Editing a nanobody against pyridoxamine 5'-phosphate oxidase

The target is pyridoxamine 5'-phosphate oxidase from Microlunatus endophyticus.

Target sequence: MIRGYRPLSAVLSIVGVMPLSIHEREQFLAEPIWYDYEPGGVAWVLSRPESRKAKLISEAGRFTLLVRRATPTTRYVSIEGPVIDFGPSTEDEVRRMARRYLPRDAVEPYVDFARREHRIRMRPEHWLSSDLG

Starting nanobody, numbered sequentially rather than by an antibody scheme: QVQLQESGGGLVQPGGSLRLSCAASGSISSLNAMGWYRQTPGNQRELVATITSRGATNYADSLKGRFTISRENAENTVYLQMNSLKPEDTAIYYCKYISFDEDRGSASYWGQGTQVTVSS

This is the structural model for those sequences.
């Protein structure tokens, strides 16, 4: 058995408020996510709109991506900013993201499965970076 | 873990037909694709056709409608109907299973391959 290989994902981080009938509770989410950049430095991700991460992003209106580059040295860049667009993705957007992360022969099957993904764009306002060697 | 059982290969005359089948068993995901690839000595495996668990198909451009992929989801079995076979279709045909998980990971599983020989 061989698992499929993926390049490095970003780590999504959100702090949101979960609406409960009696109490509001601060929520923290950190999980891997595929990401890309557009011209002009806009970062974007895909998520199904019913997912927990999409609900938290919608409630907070902002999120953080921690991006790691392993070569030539390990570097981390944390980018954070407001959501500037949140809506249904096109097949071309899904295909573009899939090509970054999936083997060529898995791209079209993924596009078939990801028809309900939403594109979420964020404009970075805050950056932190470090170089660990 | 996914196990693949291929069948249907063999020797056939030019112009003939074969139907390959591949049954998947084990930990079957709801989001998966199955397909057929073929390989001649000294070359990389090339895509023949894929079909997703939702029925979406994709074919190599060069096959021009001679091959048809189909699947039976209740038994997780994929079929390749090969018609109007030509000597250049001689190859080892491999079944492939691709699963996707909710974290967007993927895993691939290959069958052992079945020989198709088209010769007079």
């Amino acid at each position: 058995m061989i698992r499929g290989y993926r390049p490095l994902s970003a780590v999504l981080s959100i702090v949101g408020v979960m609406p409960l009938s009696i109490h509001e509770r601060e929520q923290f989410l950190a999980e891997p996510i595929w990401y890309d950049y557009e011209p002009g430095g806009v970062a974007w991700v895909l998520s199904r709109p019913e997912s927990r991460k999409a609900k938290l992003i919608s409630e907070a209106g902002r999120f953080t991506l921690l991006v790691r580059r392993a070569t030539p040295t390990t570097r981390y860049v944390s980018i954070e900013g407001p959501v500037i667009d949140f809506g249904p993705s096109t097949e071309d957007e899904v295909r573009r993201m899939a090509r970054r992360y999936l083997p060529r022969d898995a791209v079209e099957p993924y596009v078939d499965f990801a028809r309900r993904e939403h594109r979420i764009r964020m404009r970075p306002e805050h950056w932190l970076s470090s170089d660990l060697g | 873990q996914v196990q693949l059982q291929e069948s249907g290969g063999g020797l056939v005359q030019p112009g003939g037909s074969l139907r390959l089948s591949c049954a998947a068993s084990g930990s079957i995901s709801s989001l998966n694709a199955m397909g057929w690839y073929r390989q001649t000595p000294g070359n990389q495996r090339e895509l023949v056709a894929t079909i997703t668990s939702r029925g979406a198909t994709n074919y190599a451009d060069s096959l021009k409608g001679r091959f048809t992929i189909s699947r039976e989801n209740a038994e997780n079995t994929v079929y390749l109907q090969m018609n109007s076979l030509k000597p250049e279709d001689t190859a080892i045909y491999y079944c492939k299973y691709i699963s996707f998980d909710e974290d967007r990971g993927s895993a691939s599983y290959w069958g052992q391959g079945t020989q198709v020989t088209v010769s007079s």

All structures and effects on binding described here are computed, and none has been measured.

What does R54N do in the binder's CDR2, where the arginine rests against F113 in a target helix? It is a predicted loss, so the starting sequence remains the working design. The variant has no reliable pose, leaving it unclear why the neutral amide serves less well.

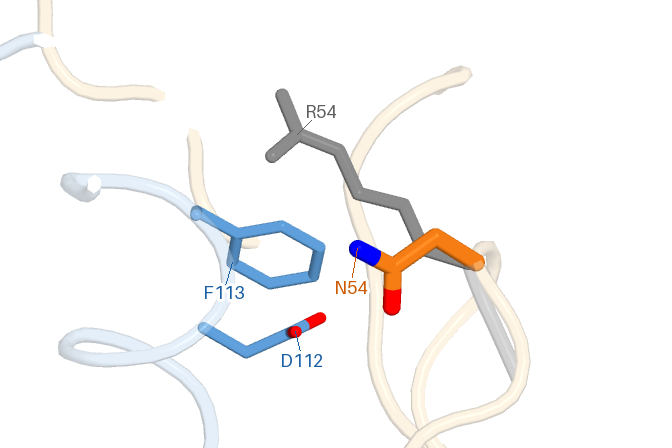
R54N near target D112 and F113, overlaid on the earlier pose, with the old side chain gray, the new one orange and target residues blue. These views use one predicted model apiece and draw its polar contacts as dashes; the text goes by what most predictions agree on, which may be fewer bonds.

How does the binder respond to D103R, a charge reversal at a CDR3 position with no steady target contact? The predicted result is a tie, and aspartate stays. The arginine forms a salt bridge with target E31, but the cost of desolvating the charges may cancel its benefit.

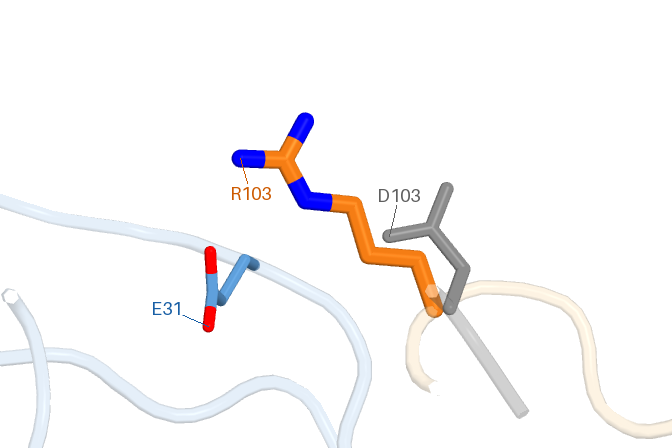
D103R with target E31.

What follows from A33F in CDR1, where the binder's alanine lies against target P109? The variant scores below the working design and is dropped. It cannot be placed with confidence, plausibly because a phenyl ring needs more room than the helix leaves here.

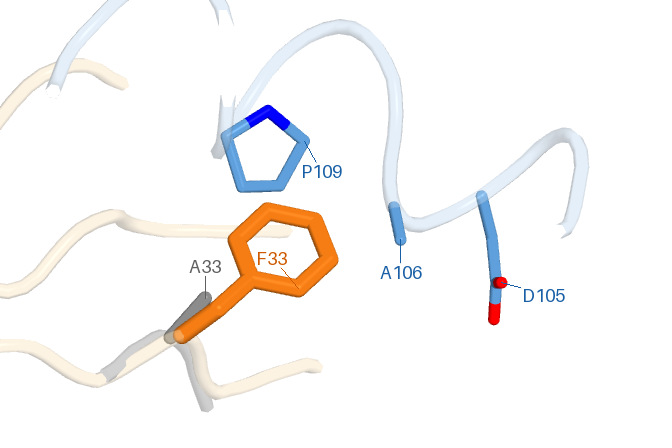
A33F overlaid on the earlier pose, with target D105, A106 and P109.

And S108F, at a CDR3 serine that only grazes target R3? This edit is computed to be unfavorable, and serine stays. No dependable pose emerges, and so faint an original contact does little to explain the result.

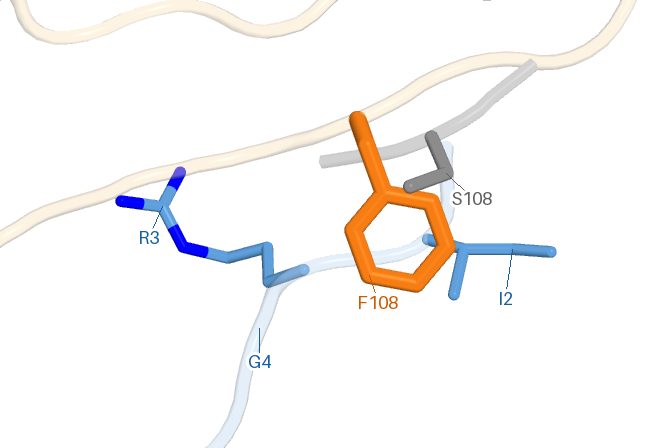
S108F with target I2, R3 and G4.

What happens when L31R in CDR1 and R54E in CDR2 together replace two binder residues that touch target F113? The pair scores level with the working design and is not adopted. Both new residues still touch F113, while R31 forms a salt bridge with target E117 and E54 with target R48. The pose shifts: binder T50 meets target P109, binder F100 meets target L102, and binder E102 makes a backbone hydrogen bond to target S9. Meanwhile, binder A33 and T52 leave P109, and T52 loses its hydrogen bond to target D112. These exchanges may roughly cancel.

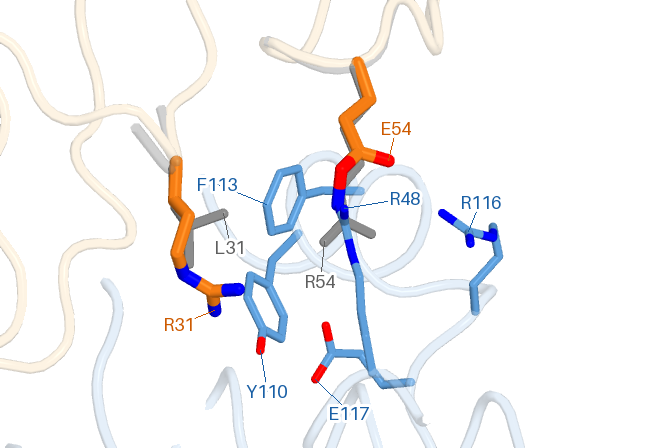
R54E and L31R, with the old binder overlaid on the new pose, near target R48, F113 and E117.

How does F100E fare in CDR3, where the binder's ring sits against target A106, P109, Y110 and F113? The prediction is a loss, with no trustworthy pose, so phenylalanine stays. This patch of helix is largely nonpolar, and a carboxylate would probably give up water there without finding a charged partner.

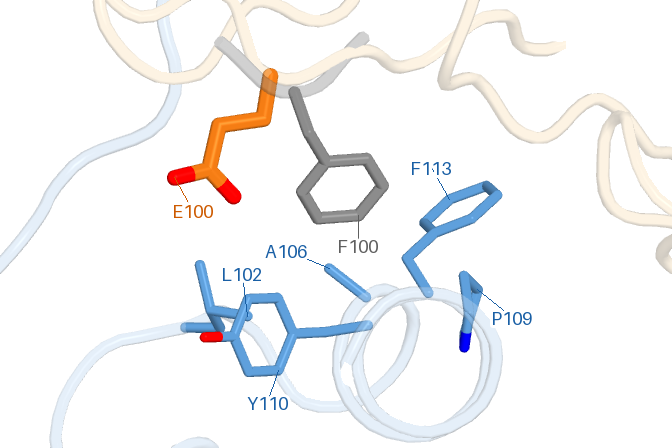
F100E overlaid on the earlier pose, with target L102, A106, P109, Y110 and F113.

What comes of S106Y, at a CDR3 serine that brushes target R3, L102 and P103? The computed outcome is essentially unchanged, and the edit is set aside. Tyrosine packs against target L102, P103 and A106. Binder F100 also reaches L102, and binder R54 pairs with target D112. However, R54 nears the like-charged target R115, and binder I98 loses A106, so the added packing may be offset.

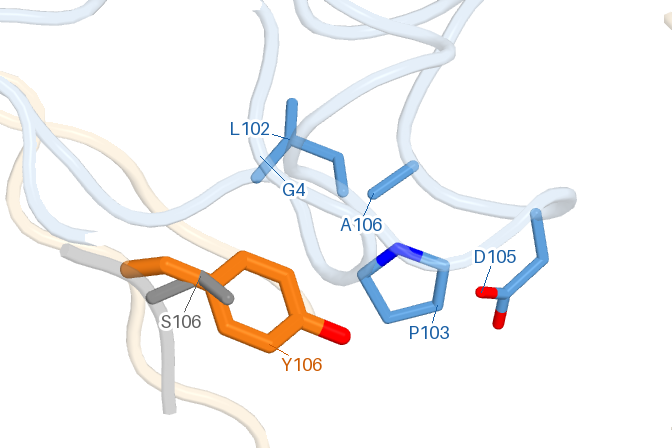
S106Y with target L102, P103 and A106.

What does L31R do alone, replacing the binder leucine that touches target F113? It brings a predicted gain and enters the working design. The arginine keeps the F113 contact but lies near target R48, another positive charge, so the contacts do not explain the gain. Since L31R with R54E only tied, the glutamate appears to have canceled the benefit in that pairing.

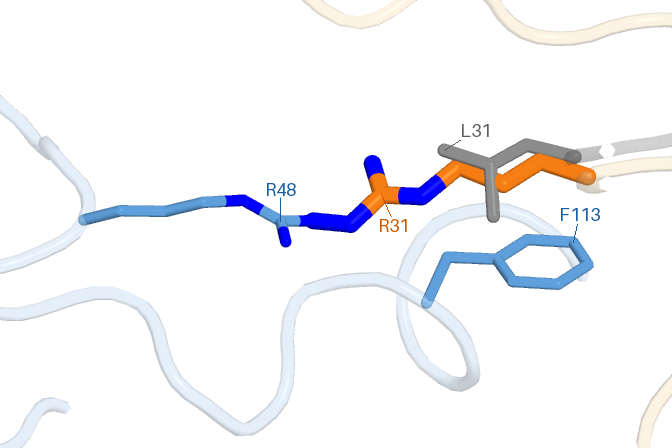
L31R with target R48 and F113.

Next, what of T52I in CDR2, where the binder's threonine touches target P109, D112 and F113 and hydrogen-bonds to D112? The variant scores far below the working design and is discarded. No convincing pose is found. Isoleucine keeps the branched shape but is larger and lacks the hydroxyl, so either crowding or the missing polar group could be responsible.

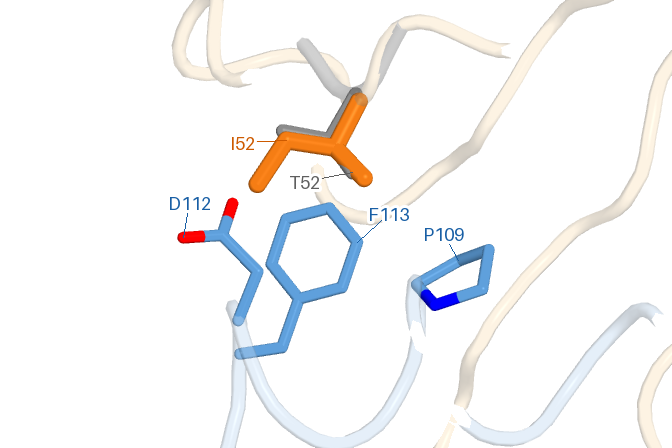
T52I overlaid on the earlier pose, with target P109, D112 and F113.

What is the effect of F100L, which puts an aliphatic side chain where the binder's ring meets target A106, P109, Y110 and F113? A large predicted loss follows, and the edit is rejected. The pose is uncertain, but hydrophobicity alone seems insufficient here. Leucine probably cannot match the broad, flat surface that a ring offers to proline and aromatic neighbors.

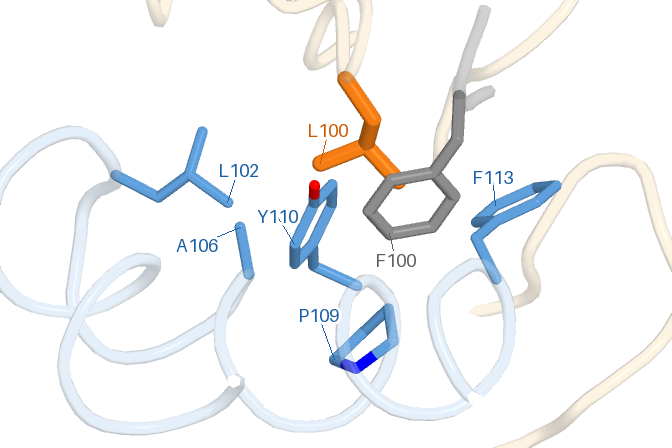
F100L with target L102, A106, P109, Y110 and F113.

What about T52S with S53G, trimming the CDR2 threonine that meets target P109, D112 and F113 and the serine that skims F113? The pair is computed to be strongly unfavorable, and neither edit is kept. There is no reliable pose to inspect. Serine retains a hydroxyl but loses a methyl group, while glycine may loosen the loop, and this step cannot separate the two effects.

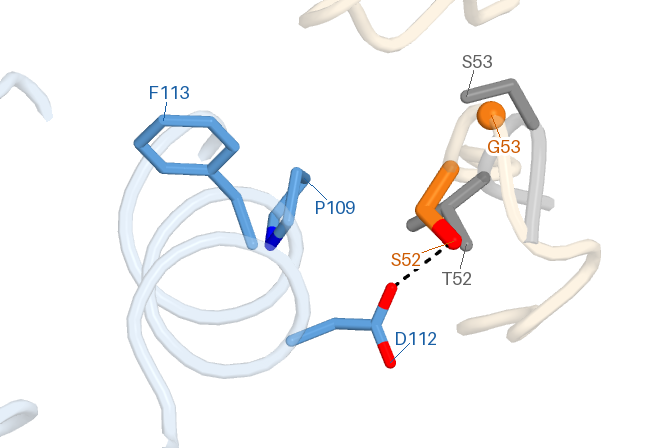
T52S and S53G with target P109, D112 and F113.

How do R31H and R104P fare together, when binder R31 touches target F113 near R48, and binder R104 in CDR3 now only grazes target W34? The prediction hardly moves, so the working design stands. Histidine keeps the F113 contact, and proline just brushes target R6. In a shifted pose, binder R54 hydrogen-bonds to the F113 backbone and packs against the like-charged R48. Binder A33 leaves target P109, and framework Y37 loses its packing and hydrogen bond with target D105. The tie suggests that neither arginine is indispensable, though one edit could mask the other.

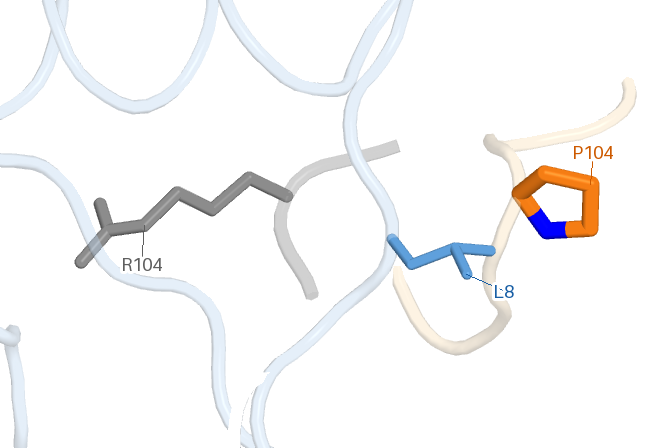
R104P near target L8, with the old binder overlaid on the new pose.

Where does F100Q lead, placing a neutral polar group at the binder position that faces target A106, P109, Y110 and F113? It scores well below the working design, lacks a credible pose and is dropped. With glutamate, leucine and glutamine all predicted losses, the likeliest common cause is removal of the aromatic ring.

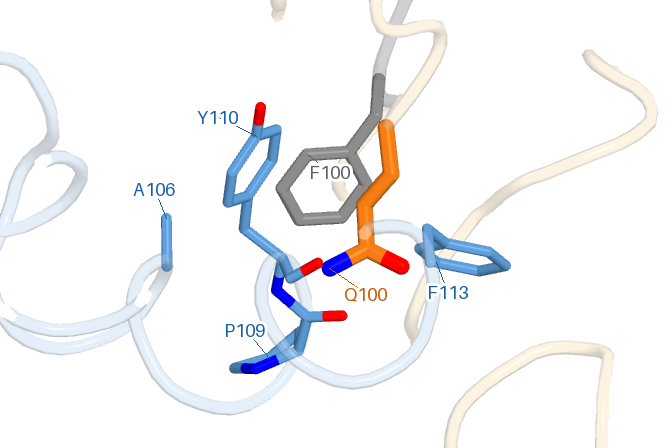
F100Q overlaid on the earlier pose, with target A106, P109, Y110 and F113.

What results from R54D with E102P, given that binder R54 now touches target D112 and F113, while binder E102 in CDR3 forms a salt bridge with target R48? The combination is computed to be favorable, and both edits join the working design. D54 takes over the salt bridge to R48 and still touches F113. P102 packs against target P32, I33 and W34 and makes a backbone hydrogen bond to target S9. The pose shifts, costing binder A33 its contact with target P109 and binder Y37 its packing and hydrogen bond with target D105.

Proline may steady the loop against the nonpolar patch while aspartate supplies the charge partner, but neither edit can be credited alone. Given the earlier results with R54N and R54E, the preference at binder position 54 may depend on both charge and surroundings.

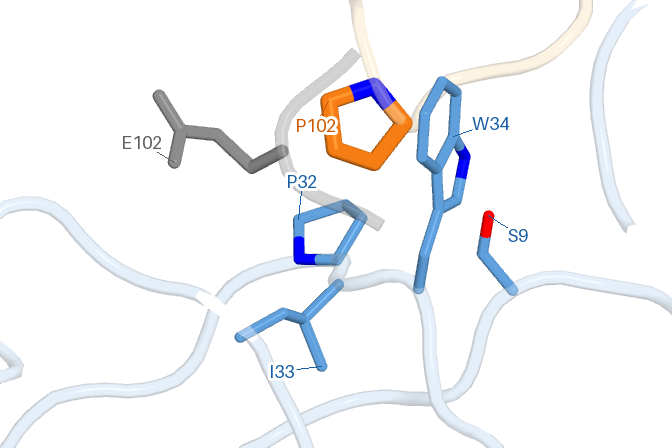
E102P with target S9, P32, I33 and W34, with the old binder overlaid on the new pose.

What does N58R do in CDR2, where the binder's asparagine makes only a glancing contact with target D112? It scores above the working design and is carried forward. The arginine packs against target E108 and D112 and forms salt bridges with both. These acids lie a helical turn apart, within reach of one long basic side chain, and their attraction probably outweighs repulsion from nearby target R115.

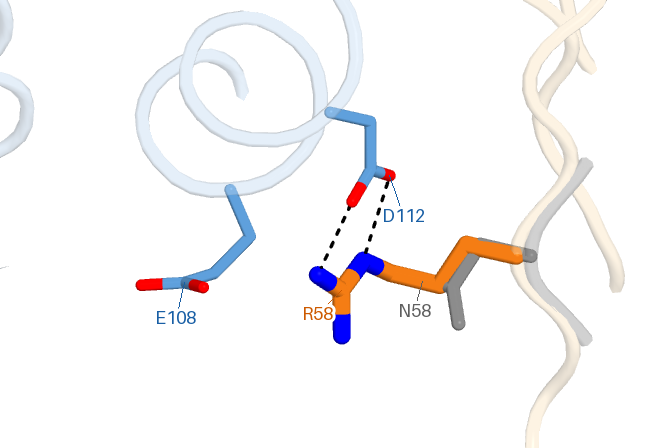
N58R with target E108 and D112.

How do P102E and S106V work out in CDR3? Binder P102 touches target P32, I33 and W34 and bonds through the backbone to S9, while binder S106 now hydrogen-bonds to target R6 and the Y101 backbone and touches L102. The pair gives a predicted loss and is not kept. Glutamate preserves the S9, I33 and W34 contacts but loses P32, and valine has no steady target contact. Reduced packing, the missing serine hydroxyl or both could account for the drop.

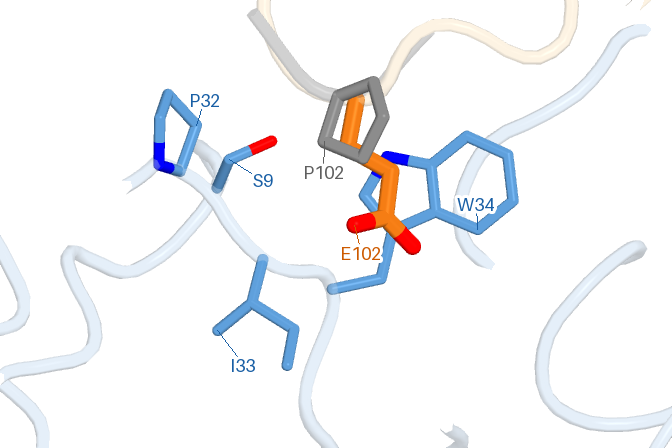
P102E with target S9, P32, I33 and W34.

What does D103R do in this setting, where the binder's aspartate rests against target P32? The computed result is again a tie, and aspartate stays. Arginine makes the same P32 contact, suggesting that charge matters little at this position.

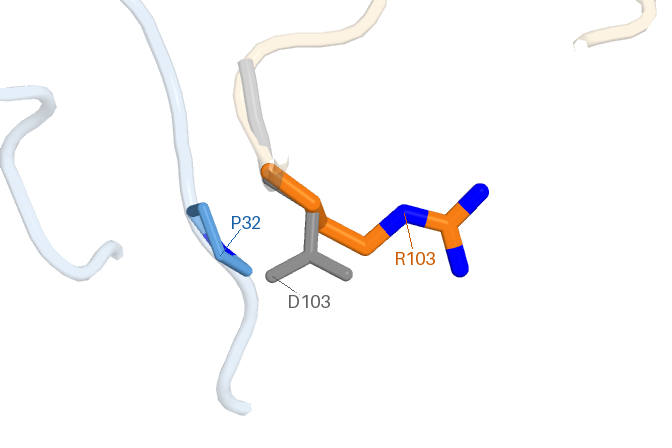
D103R with target P32.

The best design carries L31R, R54D, E102P and N58R. It scores far above the start, although its predicted interface is only moderately certain.

Final sequence: QVQLQESGGGLVQPGGSLRLSCAASGSISSRNAMGWYRQTPGNQRELVATITSDGATRYADSLKGRFTISRENAENTVYLQMNSLKPEDTAIYYCKYISFDPDRGSASYWGQGTQVTVSS

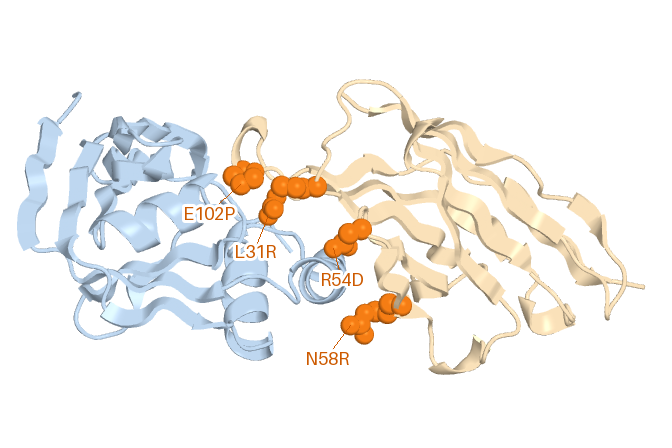
The final complex, with the target pale blue, the binder pale orange and side chains that differ from the start as orange spheres.

The predictions favor a binder that covers the target's helical surface around P109, Y110 and F113. Binder position 100 is best left as phenylalanine and position 52 as threonine, with T50 and I98 packing against P109 nearby. Around this core, the favored charges are arginine at binder position 58 for target E108 and D112, aspartate at 54 for target R48, and the original lysine at 96 for target D105. Aspartate at 54 is supported together with proline at binder position 102, which covers target P32, I33 and W34. Arginine at binder position 31 is favored over leucine for unclear reasons, and serine at 106 offers hydrogen bonds to target R6 and the Y101 backbone.

The predictions argue against nonaromatic side chains at binder position 100, isoleucine at 52, trimming 52 and 53 together, and phenylalanine at 33 or 108. They also give no reason to prefer arginine at binder position 103 or tyrosine at 106, where added contacts bring no computed gain.